# Fitting a nanobody to a DUF1905 protein

A tryptophan, the largest amino acid, sits between two glycines in a loop of our target, a DUF1905 domain-containing protein from Alphaproteobacteria. Nearby strands carry more aromatic rings.

The target sequence: MRHSDPMAQFRFEAKVIYWRGPSPFFFVPIPLQHSEEIRRISKVVTYGWGMIPVEAVIGGVVFSTSLFPKNETYLLPLKTNVRRKINVTADDTVSVDMTVHSGAPK

The starting binder, a 117-residue nanobody: QLQLVESGGGLVQAGGSLRLSCTASGSADAIGWFRQGPGKEREFVAVIYVEIGMTYYVDSVKGRFTISRDNAKNTLYLQMNSLKSEDTAVYYCAAELEENGYRTQYWGKGTRVTVSS

Here is the predicted structure of the unmutated complex.
Amino acid sequence: MRHSDPMAQFRFEAKVIYWRGPSPFFFVPIPLQHSEEIRRISKVVTYGWGMIPVEAVIGGVVFSTSLFPKNETYLLPLKTNVRRKINVTADDTVSVDMTVHSGAPK
Amino acid sequence: QLQLVESGGGLVQAGGSLRLSCTASGSADAIGWFRQGPGKEREFVAVIYVEIGMTYYVDSVKGRFTISRDNAKNTLYLQMNSLKSEDTAVYYCAAELEENGYRTQYWGKGTRVTVSS
């Protein structure tokens, strides 16, 4: 288990998207305003790697993952086991509580 | 532990091309390239997020560099075209994966690219 200080907290609503990409996957897009704030702190929470470690709560389900940058925003991936627990699919609107944590130094 | 070995660096004229390779000893969640130029901090260049296949590039290389993978050989490539003197750096292959509840980053030793004017 990792111990780190939260760097930022966000609460927002967004629609779940299904991105067909090279490998199809479900995501929650992070609103632009929040994405801009996350980008500003990204050097502190990553080693310049680009993925942003987060803990999220959707529908009472708590999970940890990393945000993926996409254009000027970030995408919150919904892995299969998490999406099934939340019971959502594309075009459903979800309320997200999300905490960005500092990257763990070794 | 994941091993990463880069190759393909060298001296090239401005406007030229090079292809870097990185052979990985196993799978990762993300794999990509960083570089460190003279007197500069190491900077992100390009990444593939393996499960979803998404790629991302730093703005200064978009349209000139292409990242790709050969899954059968666990080999990552960086095709670098239209090279500029500003691209001179040691290029590092890097990977990240979750092991035993921890996120671990692995780094290669680097391969030097020198772009002469």

Numbering runs sequentially along each chain, without an antibody scheme. All structures and binding outcomes here are computed predictions, not measurements. Each mutant is made from, and compared with, the best design so far, called the working design.

## CDR2 and its neighbors in the interface

Y49D+G53E puts two acidic side chains into CDR2, the binder's second antigen-binding loop. In a word, the prediction is neutral. Neither the start nor the mutant settles reliably on the target, so there are no contacts to compare. The start remains the working design.

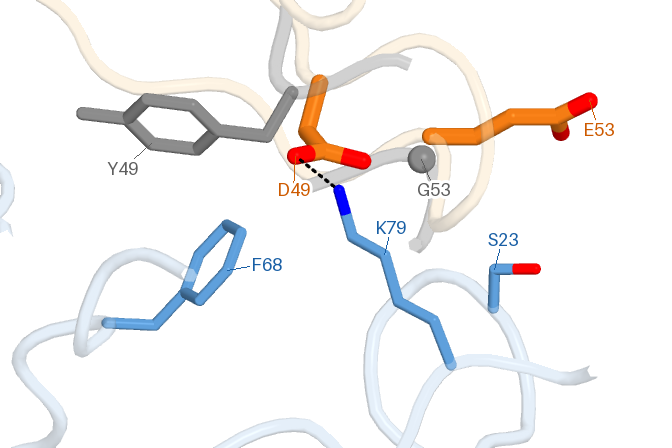
Y49D+G53E near target S23, F68 and K79, with the old binder laid onto the new pose, old side chains gray, new ones orange and target residues blue. In every panel, a dashed line is a polar contact in that particular model; some don't hold up in repeat predictions, and the text doesn't count them.

With I52P+E96M in place, the target is predicted to be engaged better. A defined interface appears. In CDR2, P52 rests against the target's aromatic cluster of W19, F25, F27 and F68. In CDR3, M96 meets W49 and M51 of the target's tryptophan loop. Proline rings suit aromatic faces, and methionine probably suits this greasy loop better than charged glutamate. Either could be responsible, and both are carried forward.

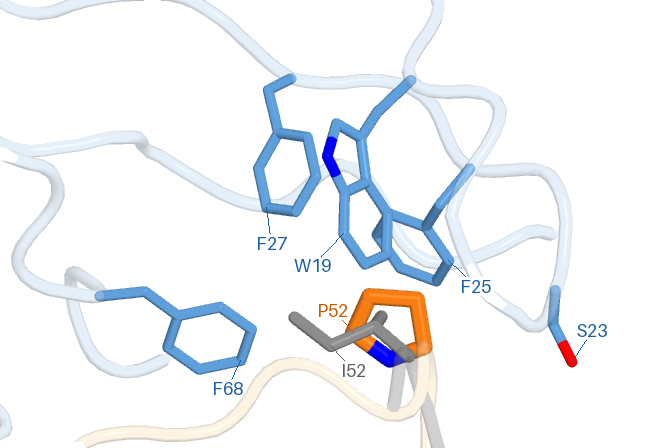
I52P beside target W19, S23, F25, F27 and F68.

In the V47F+E98V mutant, the modelled interaction is weakened. The binder's framework residue V47 lies against target W49 in the working design, while CDR3's E98 only grazes target S64 and T65. The mutant cannot be placed with confidence, so crowding by phenylalanine is only a guess at the cause.

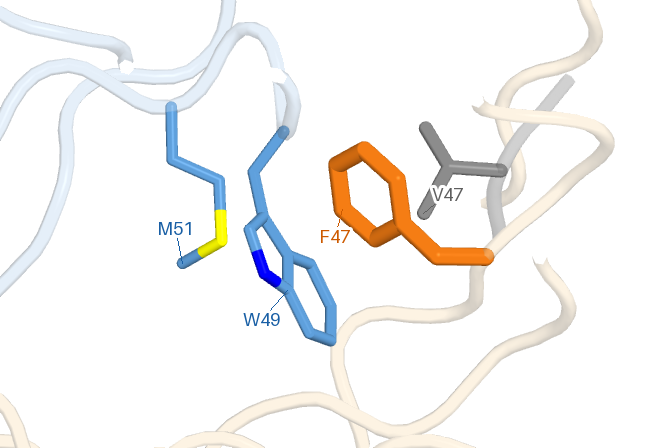
V47F with target W49 and M51.

Assuming the binder acquires E51G+M54L, the complex is expected to be far more stable. Binder E51 only brushes target F25 and F68, whereas G51 makes a backbone-to-backbone hydrogen bond with target S23. L54 keeps methionine's contacts with target W19, F27 and F68 and adds K70.

Nearby, binder P52 gains a backbone hydrogen bond to target W19, binder V47 reaches target F68, and binder Y49 trades target M51 for F27. Glycine's flexibility may let CDR2 seat more closely, though its share cannot be separated from leucine's. Both mutations join the working design.

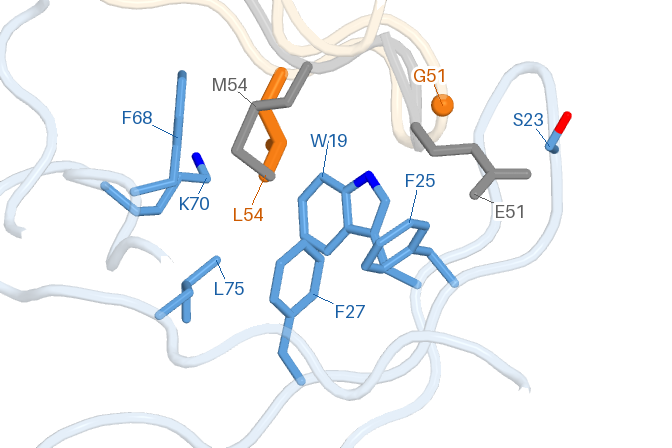
E51G+M54L among target W19, S23, F25, F27, F68 and K70.

## CDR3 and the edge of the tryptophan loop

In the A94G+Y102R mutant, predicted binding is about as strong as in the working design. Removing the methyl group at binder position 94 loosens its contact with target W49, but binder W107 now meets that ring, perhaps compensating. Y102 only skims target K106, and R102 finds no lasting partner. Neither mutation is kept.

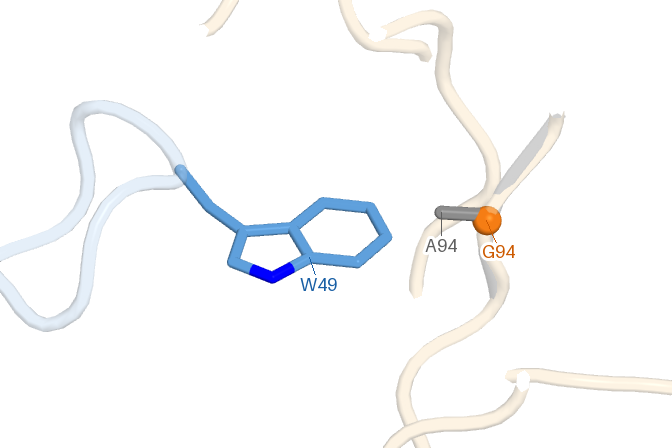
A94G next to target W49.

Due to Y49R+R103L, the modelled interaction is undermined. Binder R49 keeps tyrosine's contacts with target F68 and P77 but loses F27, suggesting that a ring fits this nonpolar patch better. L103 retains arginine's contact with target Y47 and adds P53. Elsewhere, binder G101 loses its backbone hydrogen bond with target S64.

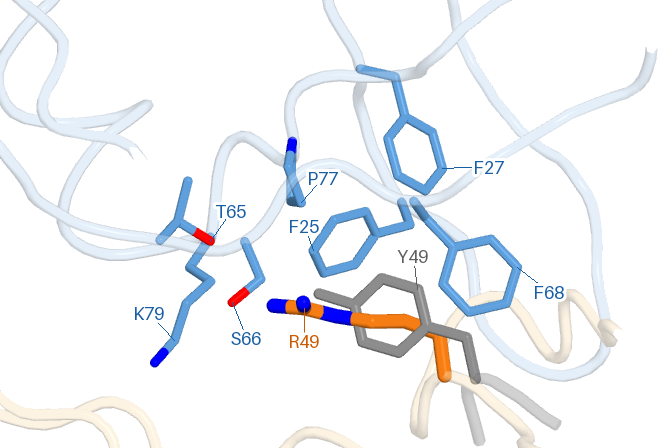
Y49R with target F25, F27, F68 and P77.

Summed up briefly, the prediction for R103L+Q105Y is far worse. Binder position 103 lets go of target Y47. Y105 still leans on target W49 but lacks glutamine's hydrogen bond to it. Binder Y49 also leaves target F27 and P77 for M51 and the W49 backbone, suggesting that CDR3 changes can shift how CDR2 sits.

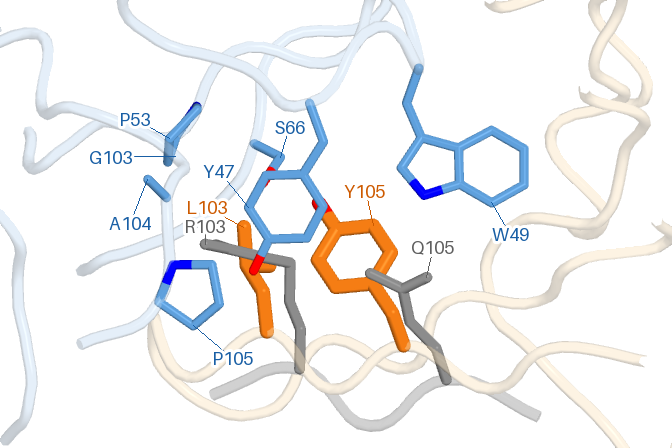
R103L+Q105Y with target Y47, W49, P53 and S66.

## From the aromatic cluster to CDR1

With P52I+L97V in place, predicted engagement is far worse than in the working design. Binder I52 lies against target F25, F27 and F68, but proline's packing and backbone hydrogen bond with target W19 are gone. Binder Y49 again shifts toward target M51. Neither side chain at binder position 97 holds a steady contact, so losing proline is the likelier cause.

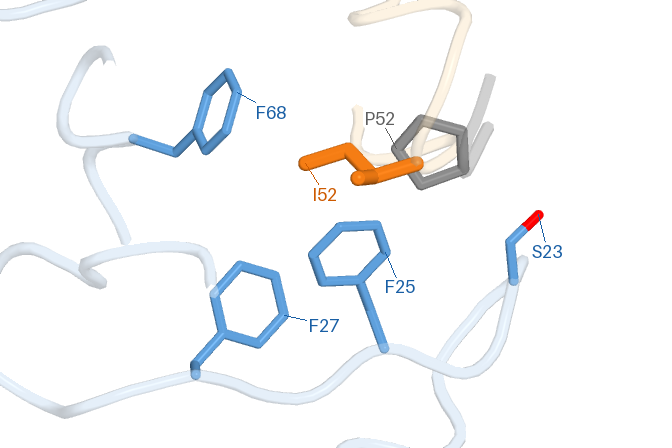
P52I near target S23, F25, F27 and F68, with the old binder laid onto the new pose.

In the I31N+G32V mutant, the computed interaction is weakened. At the end of CDR1, V32 presses on target W49, which glycine hardly reaches, while N31 loses isoleucine's faint touch on it. Binder A30 and V47 both lose that tryptophan too, so the added bulk may displace existing partners.

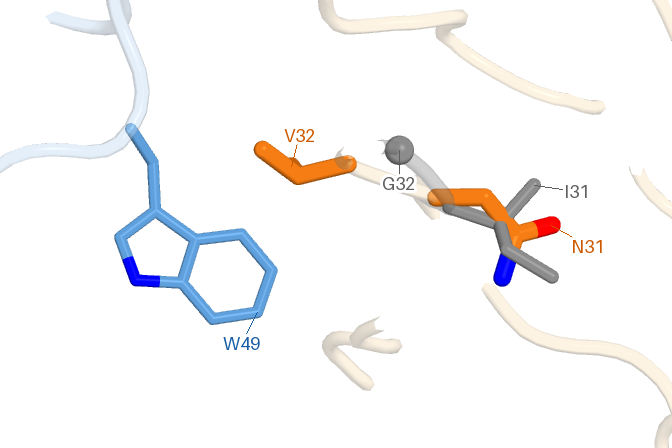
I31N+G32V beside target W49.

Should the binder acquire D29Y+N100Q, the complex is predicted to be far less stable. In CDR1, D29's glancing contact with target K79 gives way to tyrosine packing against target M51 and F68. In CDR3, Q100 loses asparagine's slight contact with target S64. Binder Y49 leaves target F27 and P77, perhaps because the new ring competes for the same surface.

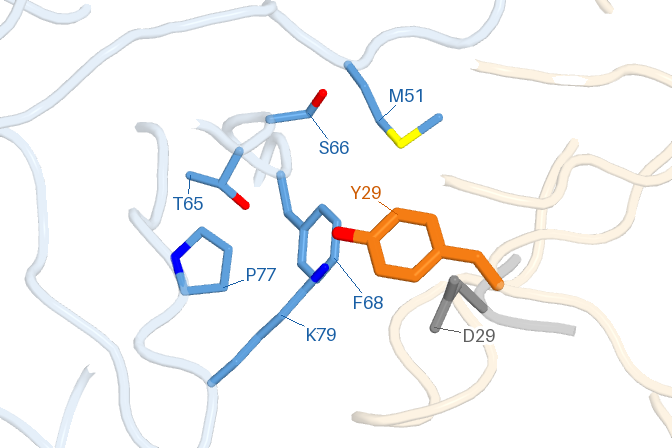
D29Y among target M51, F68, P77 and K79.

In the I31L+R103L mutant, predicted binding is far weaker. Local contacts don't explain it: before and after, binder position 31 grazes target W49 and position 103 rests on target Y47. Farther off, binder Y49 trades target F27 and P77 for M51, and binder M96 loses target Y47. A new salt bridge from binder E98 to target K79 apparently cannot compensate.

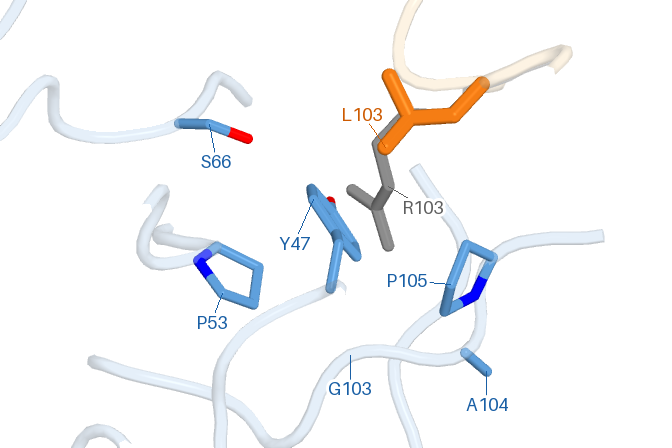
R103L with target Y47, P53, S66 and P105.

## CDR2 and the base of CDR3

Due to G53F+Q105W, the predicted interaction is undermined. Both larger side chains add packing: F53 against target P22, which glycine scarcely reaches, and W105 against target Y47 as well as W49. Yet target W49 loses its hydrogen bond with binder position 105 and its contact with binder M96, which may outweigh the extra surface.

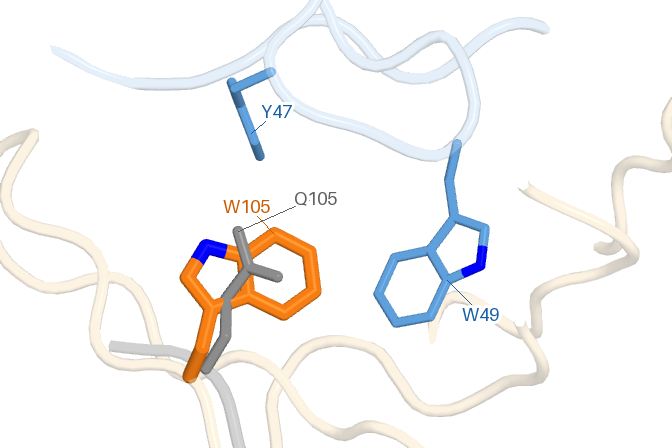
Q105W beside target Y47 and W49.

If I had to sum up G51A+Y56V, the prediction would be far worse. Binder A51 touches target F25 but gives up the backbone hydrogen bond with target S23, possibly because alanine resists a shape that glycine allows. Just past CDR2, the short V56 misses target F68 and P69, both of which tyrosine reaches. Either loss could matter.

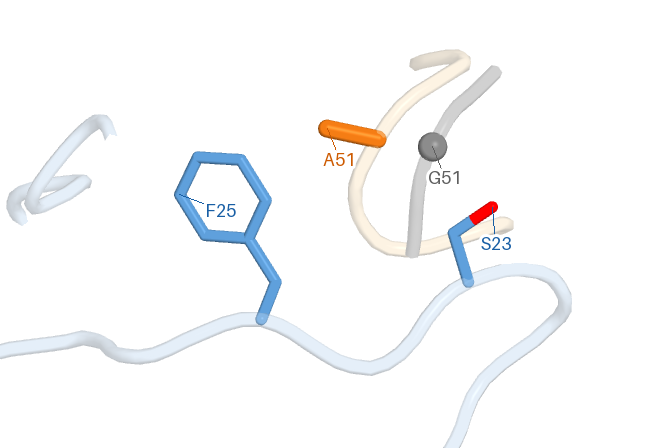
G51A with target S23 and F25.

With P52I+L54M in place, the target is expected to be engaged far less well. The restored starting residues offer little explanation. I52 contacts the whole aromatic cluster and swaps the hydrogen bond to target W19 for one to S23, while M54 trades target F68 for L75. The wider shift may matter more, as binder V47 loses target F68 and binder Y49 leaves target F27 and P77.

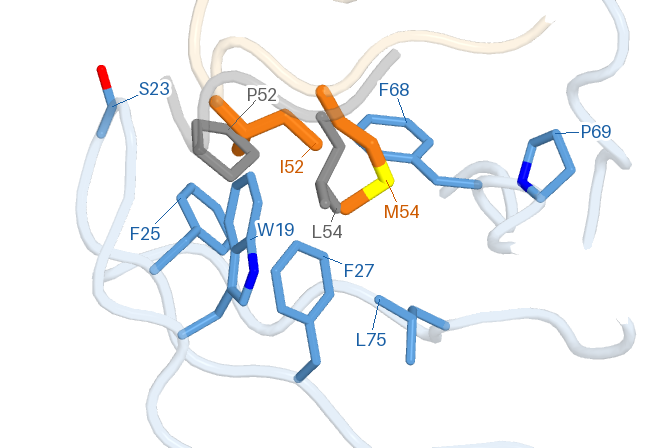
P52I+L54M among target W19, S23, F25, F27, F68 and L75.

In the R103I+Q105D mutant, the modelled interaction is weakened. Local contacts survive: I103 keeps target Y47 and adds target P105, and D105 still packs and hydrogen-bonds with target W49. The cost may lie elsewhere, since binder F44, V47 and Y49 lose target W49, F68 and F27, respectively.

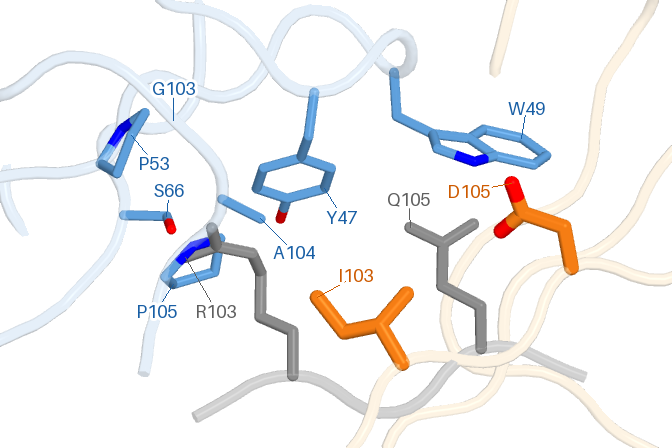
R103I+Q105D with target Y47, W49, P53 and P105.

Assuming the binder takes on Y56F+Q105L, the complex is predicted to be less stable. F56 keeps tyrosine's contacts with target F68 and P69 and adds W49. L105 has no side-chain hydrogen bond to offer and only brushes target Y47 and W49, making the lost glutamine the more plausible cause.

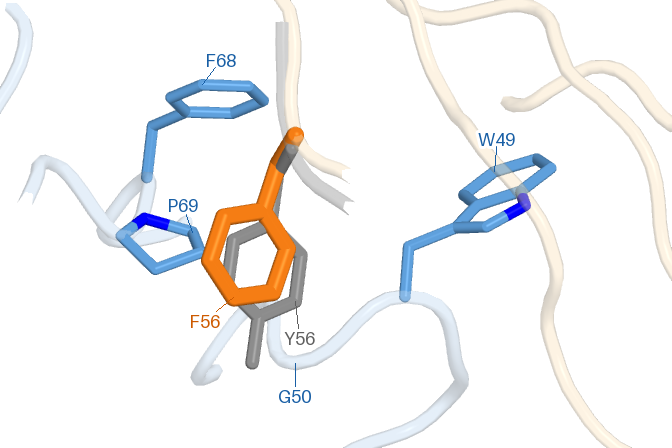
Y56F with target W49, G50, F68 and P69.

## The whole interface

The best design is the start plus E51G+I52P+M54L+E96M. It has a confidently modelled interface and is predicted to bind far better than the start.

Its sequence: QLQLVESGGGLVQAGGSLRLSCTASGSADAIGWFRQGPGKEREFVAVIYVGPGLTYYVDSVKGRFTISRDNAKNTLYLQMNSLKSEDTAVYYCAAMLEENGYRTQYWGKGTRVTVSS

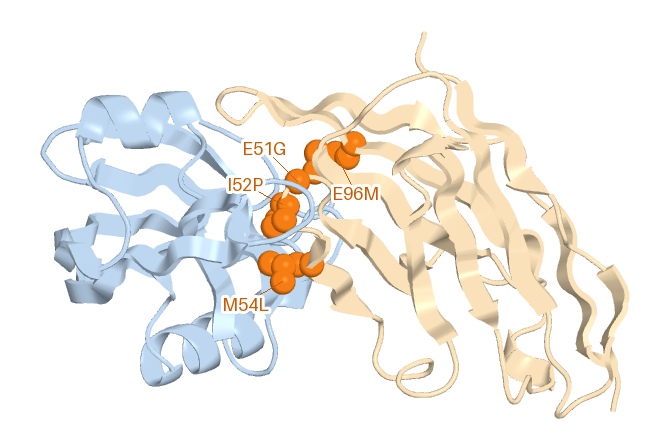
The final complex, with the target pale blue, the binder pale orange and side chains that differ from the start as orange spheres.

At the target's aromatic cluster, the predictions favor a compact, mostly nonpolar CDR2. Binder G51 bonds through its backbone to target S23, P52 and L54 lie against the rings, and aromatic side chains at binder positions 49 and 56 both meet target F68.

Around target W49, they favor hydrophobic support from binder A30, F34, F44, V47 and M96, plus a neutral hydrogen-bonding partner, Q105. Binder R103 covers target Y47, while binder E98 and G101 hydrogen-bond to the target strand at S66 and S64.

Because the mutations come in pairs, these single-position preferences remain inferences. The predictions discourage extra bulk around target W49, loss of binder P52, and replacement of binder R103 or Q105. Above all, they disfavor changes that pull binder Y49 from target F27 toward M51, a shift that accompanies every large setback.